# Nanobody substitutions at the surface of response regulator rcp1

The target is the response regulator rcp1 from Cytophagales, or possibly one domain of it. The binding site spans two helices, the strand between them and nearby loops. None of these binders has been made or assayed, so all structures and outcomes are computed predictions.

Target sequence: MADDDADDRFLVKAALEDNRIKNPFVFFEDGENLLNYLFSIKDEPLPALLLLDLNMPKRDGRETLKLLRKDNRWKCIPIIIFSTSNAPEDIYSSYQLGADCYIIKPSNYEGLKQVLMSICKFWLGKDCEMD

Starting nanobody: QVQLQESGGGLVQPGGSLRLSCAASGFTFSFSGHRWYRQAPGEEREFVAFISASGGSINYADSVKGRFTISRDNGKNTLYLQMNSLKPEDTAVYFCVALDIYGGLSWGQGTQVTVSS

Predicted starting complex, target first:
């Protein structure tokens, strides 16, 4: 997950723990730190899924998505845009840049737990590791 | 919440073709990613195909690659699965599934496909 808001990263981590989701999660402050991580894991398994915020400093989600889709190493990684924006322009442009899914961040913690469970089951299926 | 209703299932001979449809009712269909799953009796649900909301990202299970084609018509709020060169192993209940932009996960009721001589 790449997101510049420390509270959002904390709440996502708490929600994953409350859902008892055991899959490894790695958090980044921006798109540049995410890309640096991907460069660093040459022979390791790629992430099964990326959650990407749109509005981040240094390298925002749109720029990060565009770069990920151009590179043969990473173009097949499932990418979910996870944003507070419900603007149709943001949704449409994210899909044009190659997003697999767009999800609006919930306004409450119970909604966040539900969304993360839905993402895990839909995208990881039987690989969604739960207690 | 998106509501999904599958249709187009039936009995077909090996080597035949069927086209499944999944009609959606819900204002977020054009922004929702969709999957087809199938489940044979006594077995777990198996991934079949995925299509993104824009249609720009499409993936298939290896067992159906080259035989099945997923598509969508956002003007009709409908998801399609064209199944060609059907085999007895394709016999299952086929479900469509949507994940909407609010994180709502919706399943259809399923449509039976039977491939038998």
């Amino acid at each position: 997950m790449a997101d510049d808001d420390a509270d959002d990263r904390f709440l996502v981590k708490a929600a994953l723990e409350d859902n008892r989701i055991k899959n490894p999660f790695v958090f980044f402050e921006d798109g540049e730190n995410l890309l640096n991580y991907l460069f660093s894991i040459k022979d390791e398994p790629l992430p099964a899924l990326l959650l990407l915020d749109l509005n981040m400093p240094k390298r925002d989600g749109r720029e990060t998505l565009k770069l990920l889709r151009k590179d043969n190493r990473w173009k097949c990684i499932p990418i979910i845009i996870f944003s507070t924006s419900n603007a149709p322009e943001d949704i449409y442009s994210s899909y044009q840049l190659g997003a697999d899914c767009y999800i609006i961040k919930p306004s409450n913690y119970e909604g966040l737990k539900q969304v993360l469970m839905s993402i895990c089951k839909f995208w990881l299926g039987k690989d969604c590791e739960m207690d | 919440q998106v509501q999904l209703q599958e249709s187009g299932g039936g009995l077909v001979q090996p080597g035949g073709s069927l086209r499944l449809s999944c009609a959606a009712s819900g204002f977020t269909f054009s922004f929702s990613g969709h999957r087809w799953y199938r489940q044979a009796p006594g077995e777990e649900r198996e991934f079949v195909a995925f299509i993104s909301a824009s249609g720009g990202s499409i993936n298939y299970a290896d067992s159906v690659k080259g035989r099945f084609t997923i598509s969508r018509d956002n003007g009709k709020n409908t998801l399609y699965l064209q199944m060609n060169s059907l085999k007895p192993e394709d016999t299952a209940v086929y479900f469509c599934v949507a994940l909407d932009i609010y994180g709502g996960l919706s399943w259809g009721q399923g449509t039976q496909v039977t491939v038998s001589s």

Numbering runs sequentially along each chain and follows no antibody scheme. Each step alters the incumbent, the best binder so far, and is compared with it.

## The helix flank and the target's Asp100 loop

Step 1 is Gly104Ser in CDR3, where the glycine only grazes the target's Gln114. Predicted binding is essentially unchanged, and the incumbent stays. The serine finds no lasting partner, suggesting that this position contributes little.

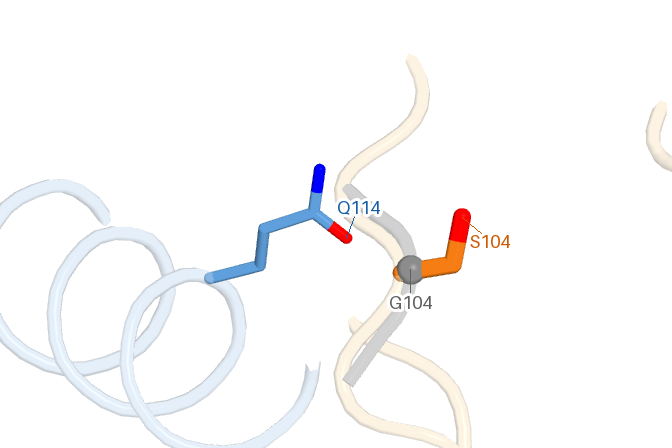
Gly104Ser beside the target's Gln114, with the old residue in gray, the new in orange and target residues in blue. The close-ups each come from a single predicted structure, whose polar contacts are dashed; some don't hold up in repeat predictions, and the text doesn't count them.

Step 2, Ser52Asp, replaces a CDR2 serine resting against the target's Asp100. The variant is predicted to bind more weakly and is dropped. It has no reliable modelled placement, plausibly because the neighboring carboxylates would repel.

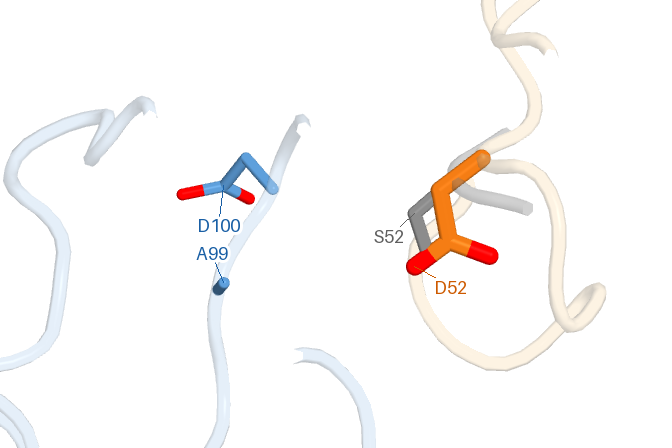
Ser52Asp with the target's Ala99 and Asp100.

Step 3 makes Gly33Ser in CDR1, where the glycine brushes the target's Phe122. This design comes out ahead in the prediction and becomes the incumbent. Ser33 hydrogen-bonds to the backbone of the target's Asp100, probably supplying a polar anchor with little added bulk. Binder Ile101 also reaches the target's Ile91, while binder Phe31 loses its backbone hydrogen bond to the target's Tyr95.

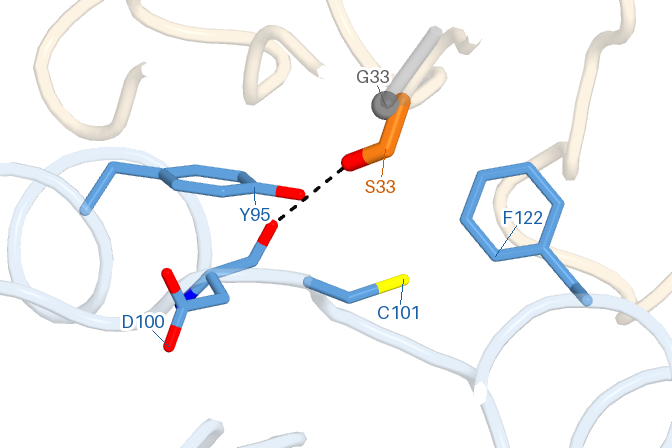
Gly33Ser among the target's Tyr95, Asp100, Cys101 and Phe122.

In step 4, His34Tyr alters the next CDR1 residue, which has only marginal contact with the target's Phe122. It falls behind in the prediction and is discarded. Tyrosine is equally marginal, and the neighboring changes from step 3 reverse. This position usually faces a nanobody's core, so the larger ring may shift the loop.

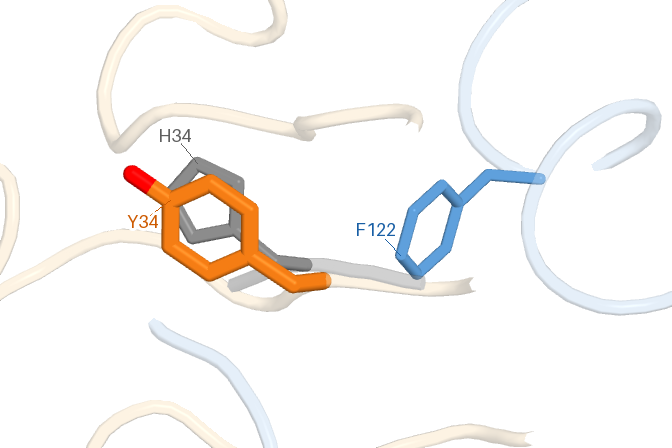
His34Tyr near the target's Phe122.

## CDR3 and CDR1 around the target's Ser118

Step 5 introduces Gly103Arg in CDR3, where the glycine backbone hydrogen-bonds to the target's Ser118. The variant is predicted to bind much more weakly and is rejected. That bond disappears, and arginine merely skims the target's Gln114. A side chain here may obstruct the backbone's close approach to the helix.

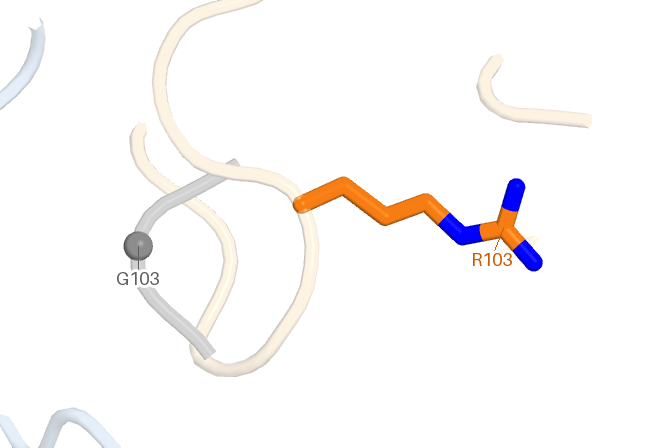
Gly103Arg with the earlier binder overlaid on the new pose, where no target residue is near enough to draw.

Step 6 combines Ser33Gly and Gly103Leu, at the residues bonded to the target's Asp100 and Ser118, respectively. The pair lands far behind in the prediction and is not kept. No dependable pose emerges. Undoing step 3 and crowding position 103 could both contribute.

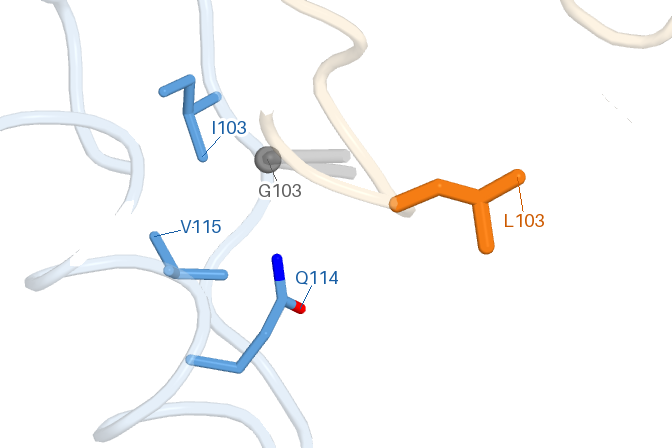
Gly103Leu, overlaid on the earlier design's pose, with the target's Ile103, Gln114 and Val115.

Step 7, Gly103Ser, puts a small side chain on the glycine bonded to the target's Ser118. Weaker binding is predicted, so glycine stays. The bond is again lost, leaving only a faint contact with the target's Val115. Even serine seems too large, or unable to adopt glycine's backbone geometry.

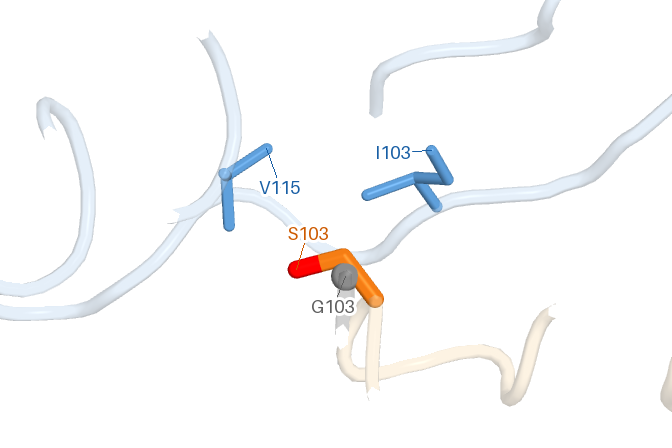
Gly103Ser with the target's Ile103 and Val115.

Step 8 makes His34Asp, at the histidine lying just within reach of the target's Phe122. The design comes out far behind in the prediction and is dropped. Its placement is uncertain, so contacts offer no explanation. A charge facing the core could disturb CDR1, consistent with a structural role for histidine.

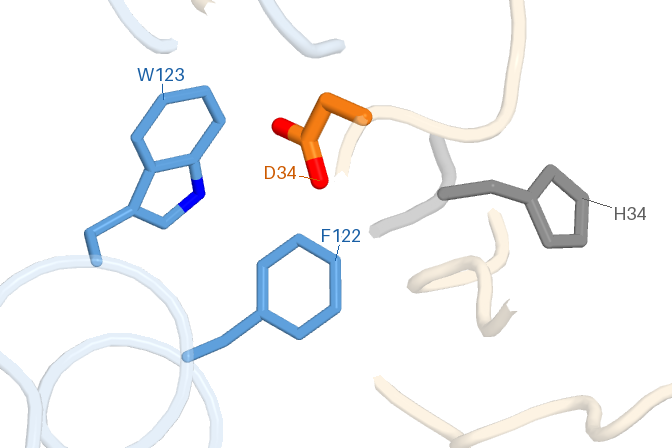
His34Asp with the target's Phe122 and Trp123.

Step 9 is Leu105Pro, at a CDR3 leucine lying against the target's Ser118 and Phe122. The proline variant is predicted to bind far more weakly and is discarded. It has no trustworthy pose. Proline probably sacrifices leucine's hydrophobic reach while constraining the backbone.

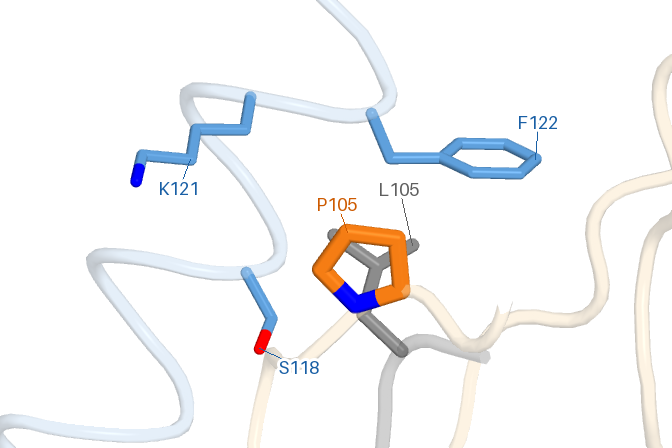
Leu105Pro, overlaid on the earlier design's pose, with the target's Ser118, Lys121 and Phe122.

## The target's aromatic patches at Phe122 and Tyr95

In step 10, Val97Tyr enlarges a CDR3 residue touching the target's Phe122. The prediction is about level, and valine stays. Tyrosine keeps that contact; binder Ser33 gains the target's Phe122 and binder Leu105 its Lys121, while binder Leu99 loses its Cys101. The ring apparently fits without net benefit.

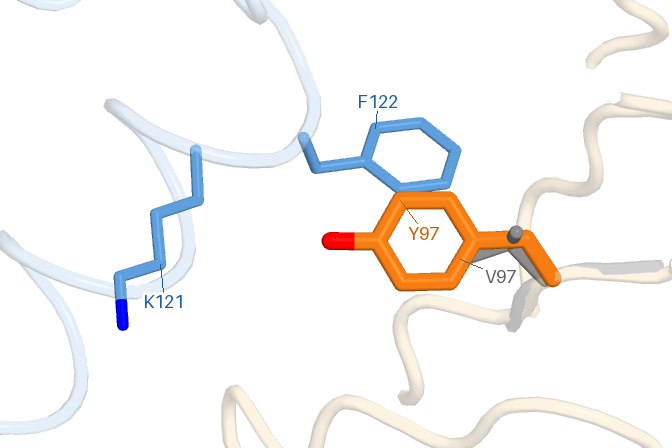
Val97Tyr beside the target's Lys121 and Phe122.

Step 11 pairs Ser54Tyr, at a CDR2 serine against the target's Tyr95, with Gly103Thr, at the glycine bonded to its Ser118. Together they come out behind in the prediction and are rejected. Tyr54 touches the target's Tyr92 and Tyr95, but Thr103 holds no stable contact, and binder Phe50, Leu99 and Ile101 each lose hydrophobic packing. Earlier results make threonine the likelier cause, though neither substitution is isolated.

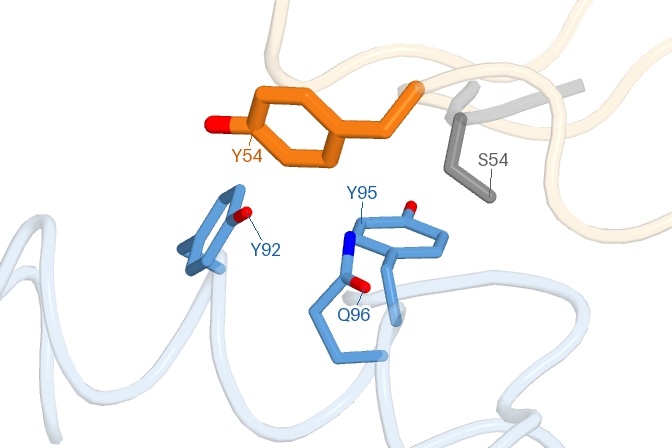
Ser54Tyr with the target's Tyr92, Tyr95 and Gln96.

Step 12, Ser33Lys, replaces the serine bonded to the backbone of the target's Asp100. Much weaker binding is predicted, and serine is retained. The complex cannot be modelled with confidence. Despite the nearby negative charge, lysine is probably too long for this space.

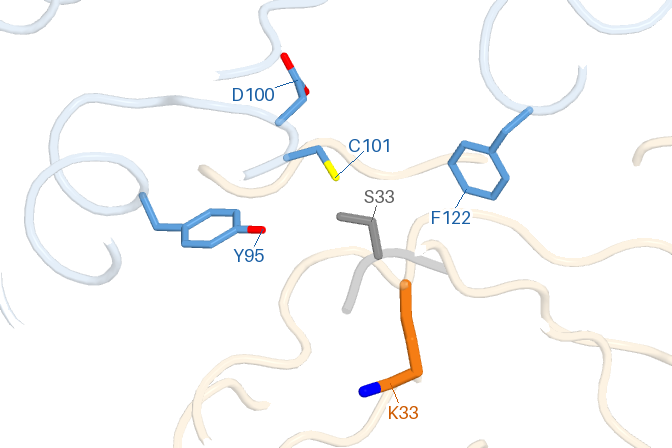
Ser33Lys among the target's Tyr95, Asp100, Cys101 and Phe122.

Step 13 makes Leu105Ala, shortening the side chain that spans the target's Ser118 and Phe122. This variant is predicted to bind more weakly and is set aside. Alanine reaches only Phe122, and binder Phe50, Leu99 and Ile101 also lose contacts. Leucine's bulk likely helps seat the binder on the helix.

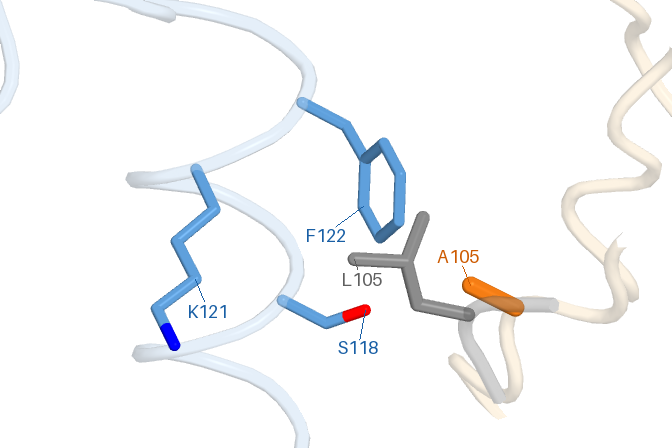
Leu105Ala with the target's Ser118, Lys121 and Phe122.

Step 14 introduces Arg35Lys in CDR1, where arginine leans on the target's Phe122 and hydrogen-bonds to its backbone. The design is predicted to bind more tightly and takes over as incumbent. Lysine preserves both interactions, and binder Ser33 now touches the same phenylalanine. The slimmer cation may fit better, though the contacts explain little of the gain.

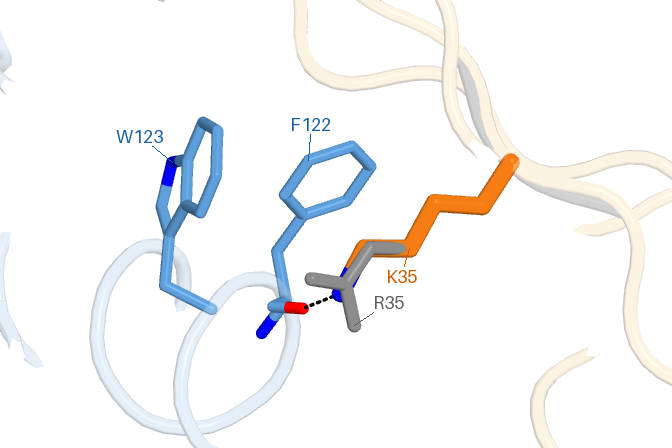
Arg35Lys beside the target's Phe122 and Trp123.

Step 15 combines Ser33Asn and Lys35Ser. Both old residues touch the target's Phe122; Ser33 bonds to the target backbone at Asp100, and Lys35 at Phe122. The combination falls far behind in the prediction and is dropped. Asn33 keeps its interactions and adds the target's Cys101, whereas Ser35 touches Phe122 without the hydrogen bond. Serine is probably too short, but crowding by asparagine cannot be excluded.

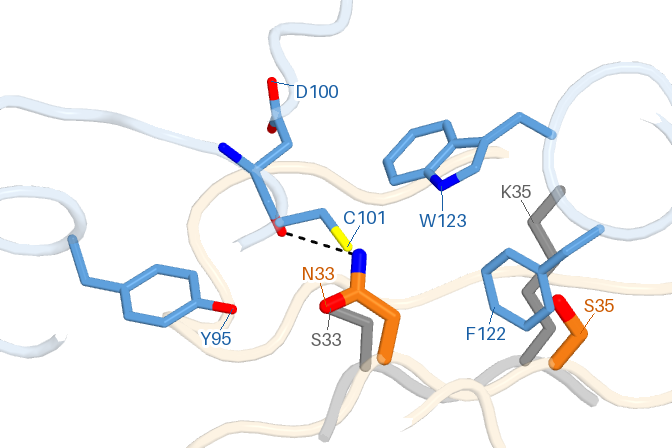
Ser33Asn and Lys35Ser with the target's Tyr95, Asp100, Cys101, Phe122 and Trp123.

Step 16 pairs Ser54Asn with Ile101Ala. The serine rests on the target's Tyr95; the CDR3 isoleucine contacts the target's Ile91, Tyr102 and Ile104, with a backbone-to-backbone hydrogen bond to Ile104. The pair comes out ahead in the prediction and becomes the incumbent. Asn54 keeps the Tyr95 contact and adds a hydrogen bond to that residue's backbone, while Ala101 retains only the backbone bond. Binder Phe31 gains the target's Pro88, and binder Ser33 leaves its Phe122. The new bond, reduced crowding or both may be responsible.

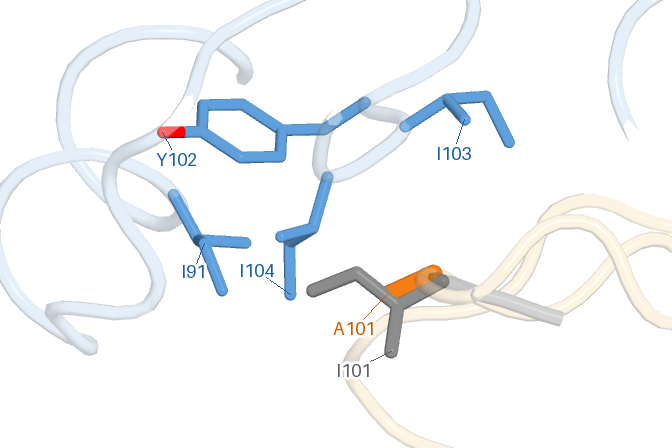
Ile101Ala with the target's Ile91, Tyr102, Ile103 and Ile104.

## The assembled interface

The best design carries Gly33Ser, Arg35Lys, Ser54Asn and Ile101Ala. It is predicted to bind much more tightly than the starting nanobody, with a confidently modelled interface.

Final sequence: QVQLQESGGGLVQPGGSLRLSCAASGFTFSFSSHKWYRQAPGEEREFVAFISANGGSINYADSVKGRFTISRDNGKNTLYLQMNSLKPEDTAVYFCVALDAYGGLSWGQGTQVTVSS

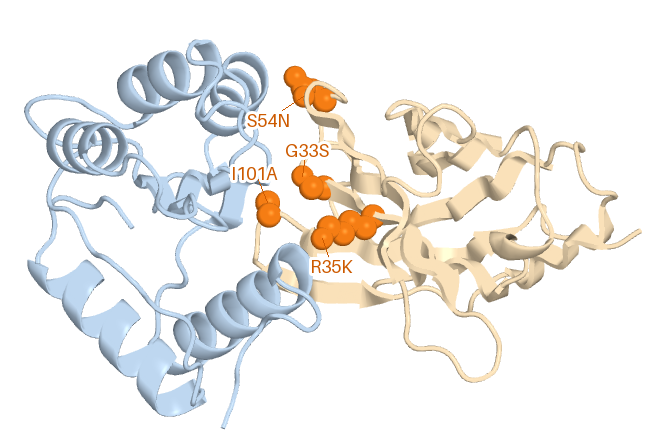
The whole final complex, with the target in pale blue, the binder in pale orange and side chains that differ from the start as orange spheres.

The predictions favor hydrophobic cover around the target's Phe122, supplied by binder Phe50, Val97, Leu99 and Leu105, with leucine preferred to alanine or proline at 105. Binder Phe31 and Tyr102, never varied, cover the target's Pro88 and Ile91 and its Ile104, respectively.

They also favor hydrogen bonds to the target's backbone: a small serine at binder position 33 for Asp100, a long lysine at 35 for Phe122 and, on evidence from a paired substitution, asparagine at 54 for Tyr95. Binder position 101 bonds to the target's Ile104 through its backbone, and alanine suffices there alongside Asn54. Position 103 is best left as glycine, whose backbone bonds to the target's Gln114 and Ser118 in the final model.

The predictions disfavor added side chains at binder position 103, a long one at 33, an acid at 52 beside the target's Asp100, and tyrosine or aspartate in place of His34.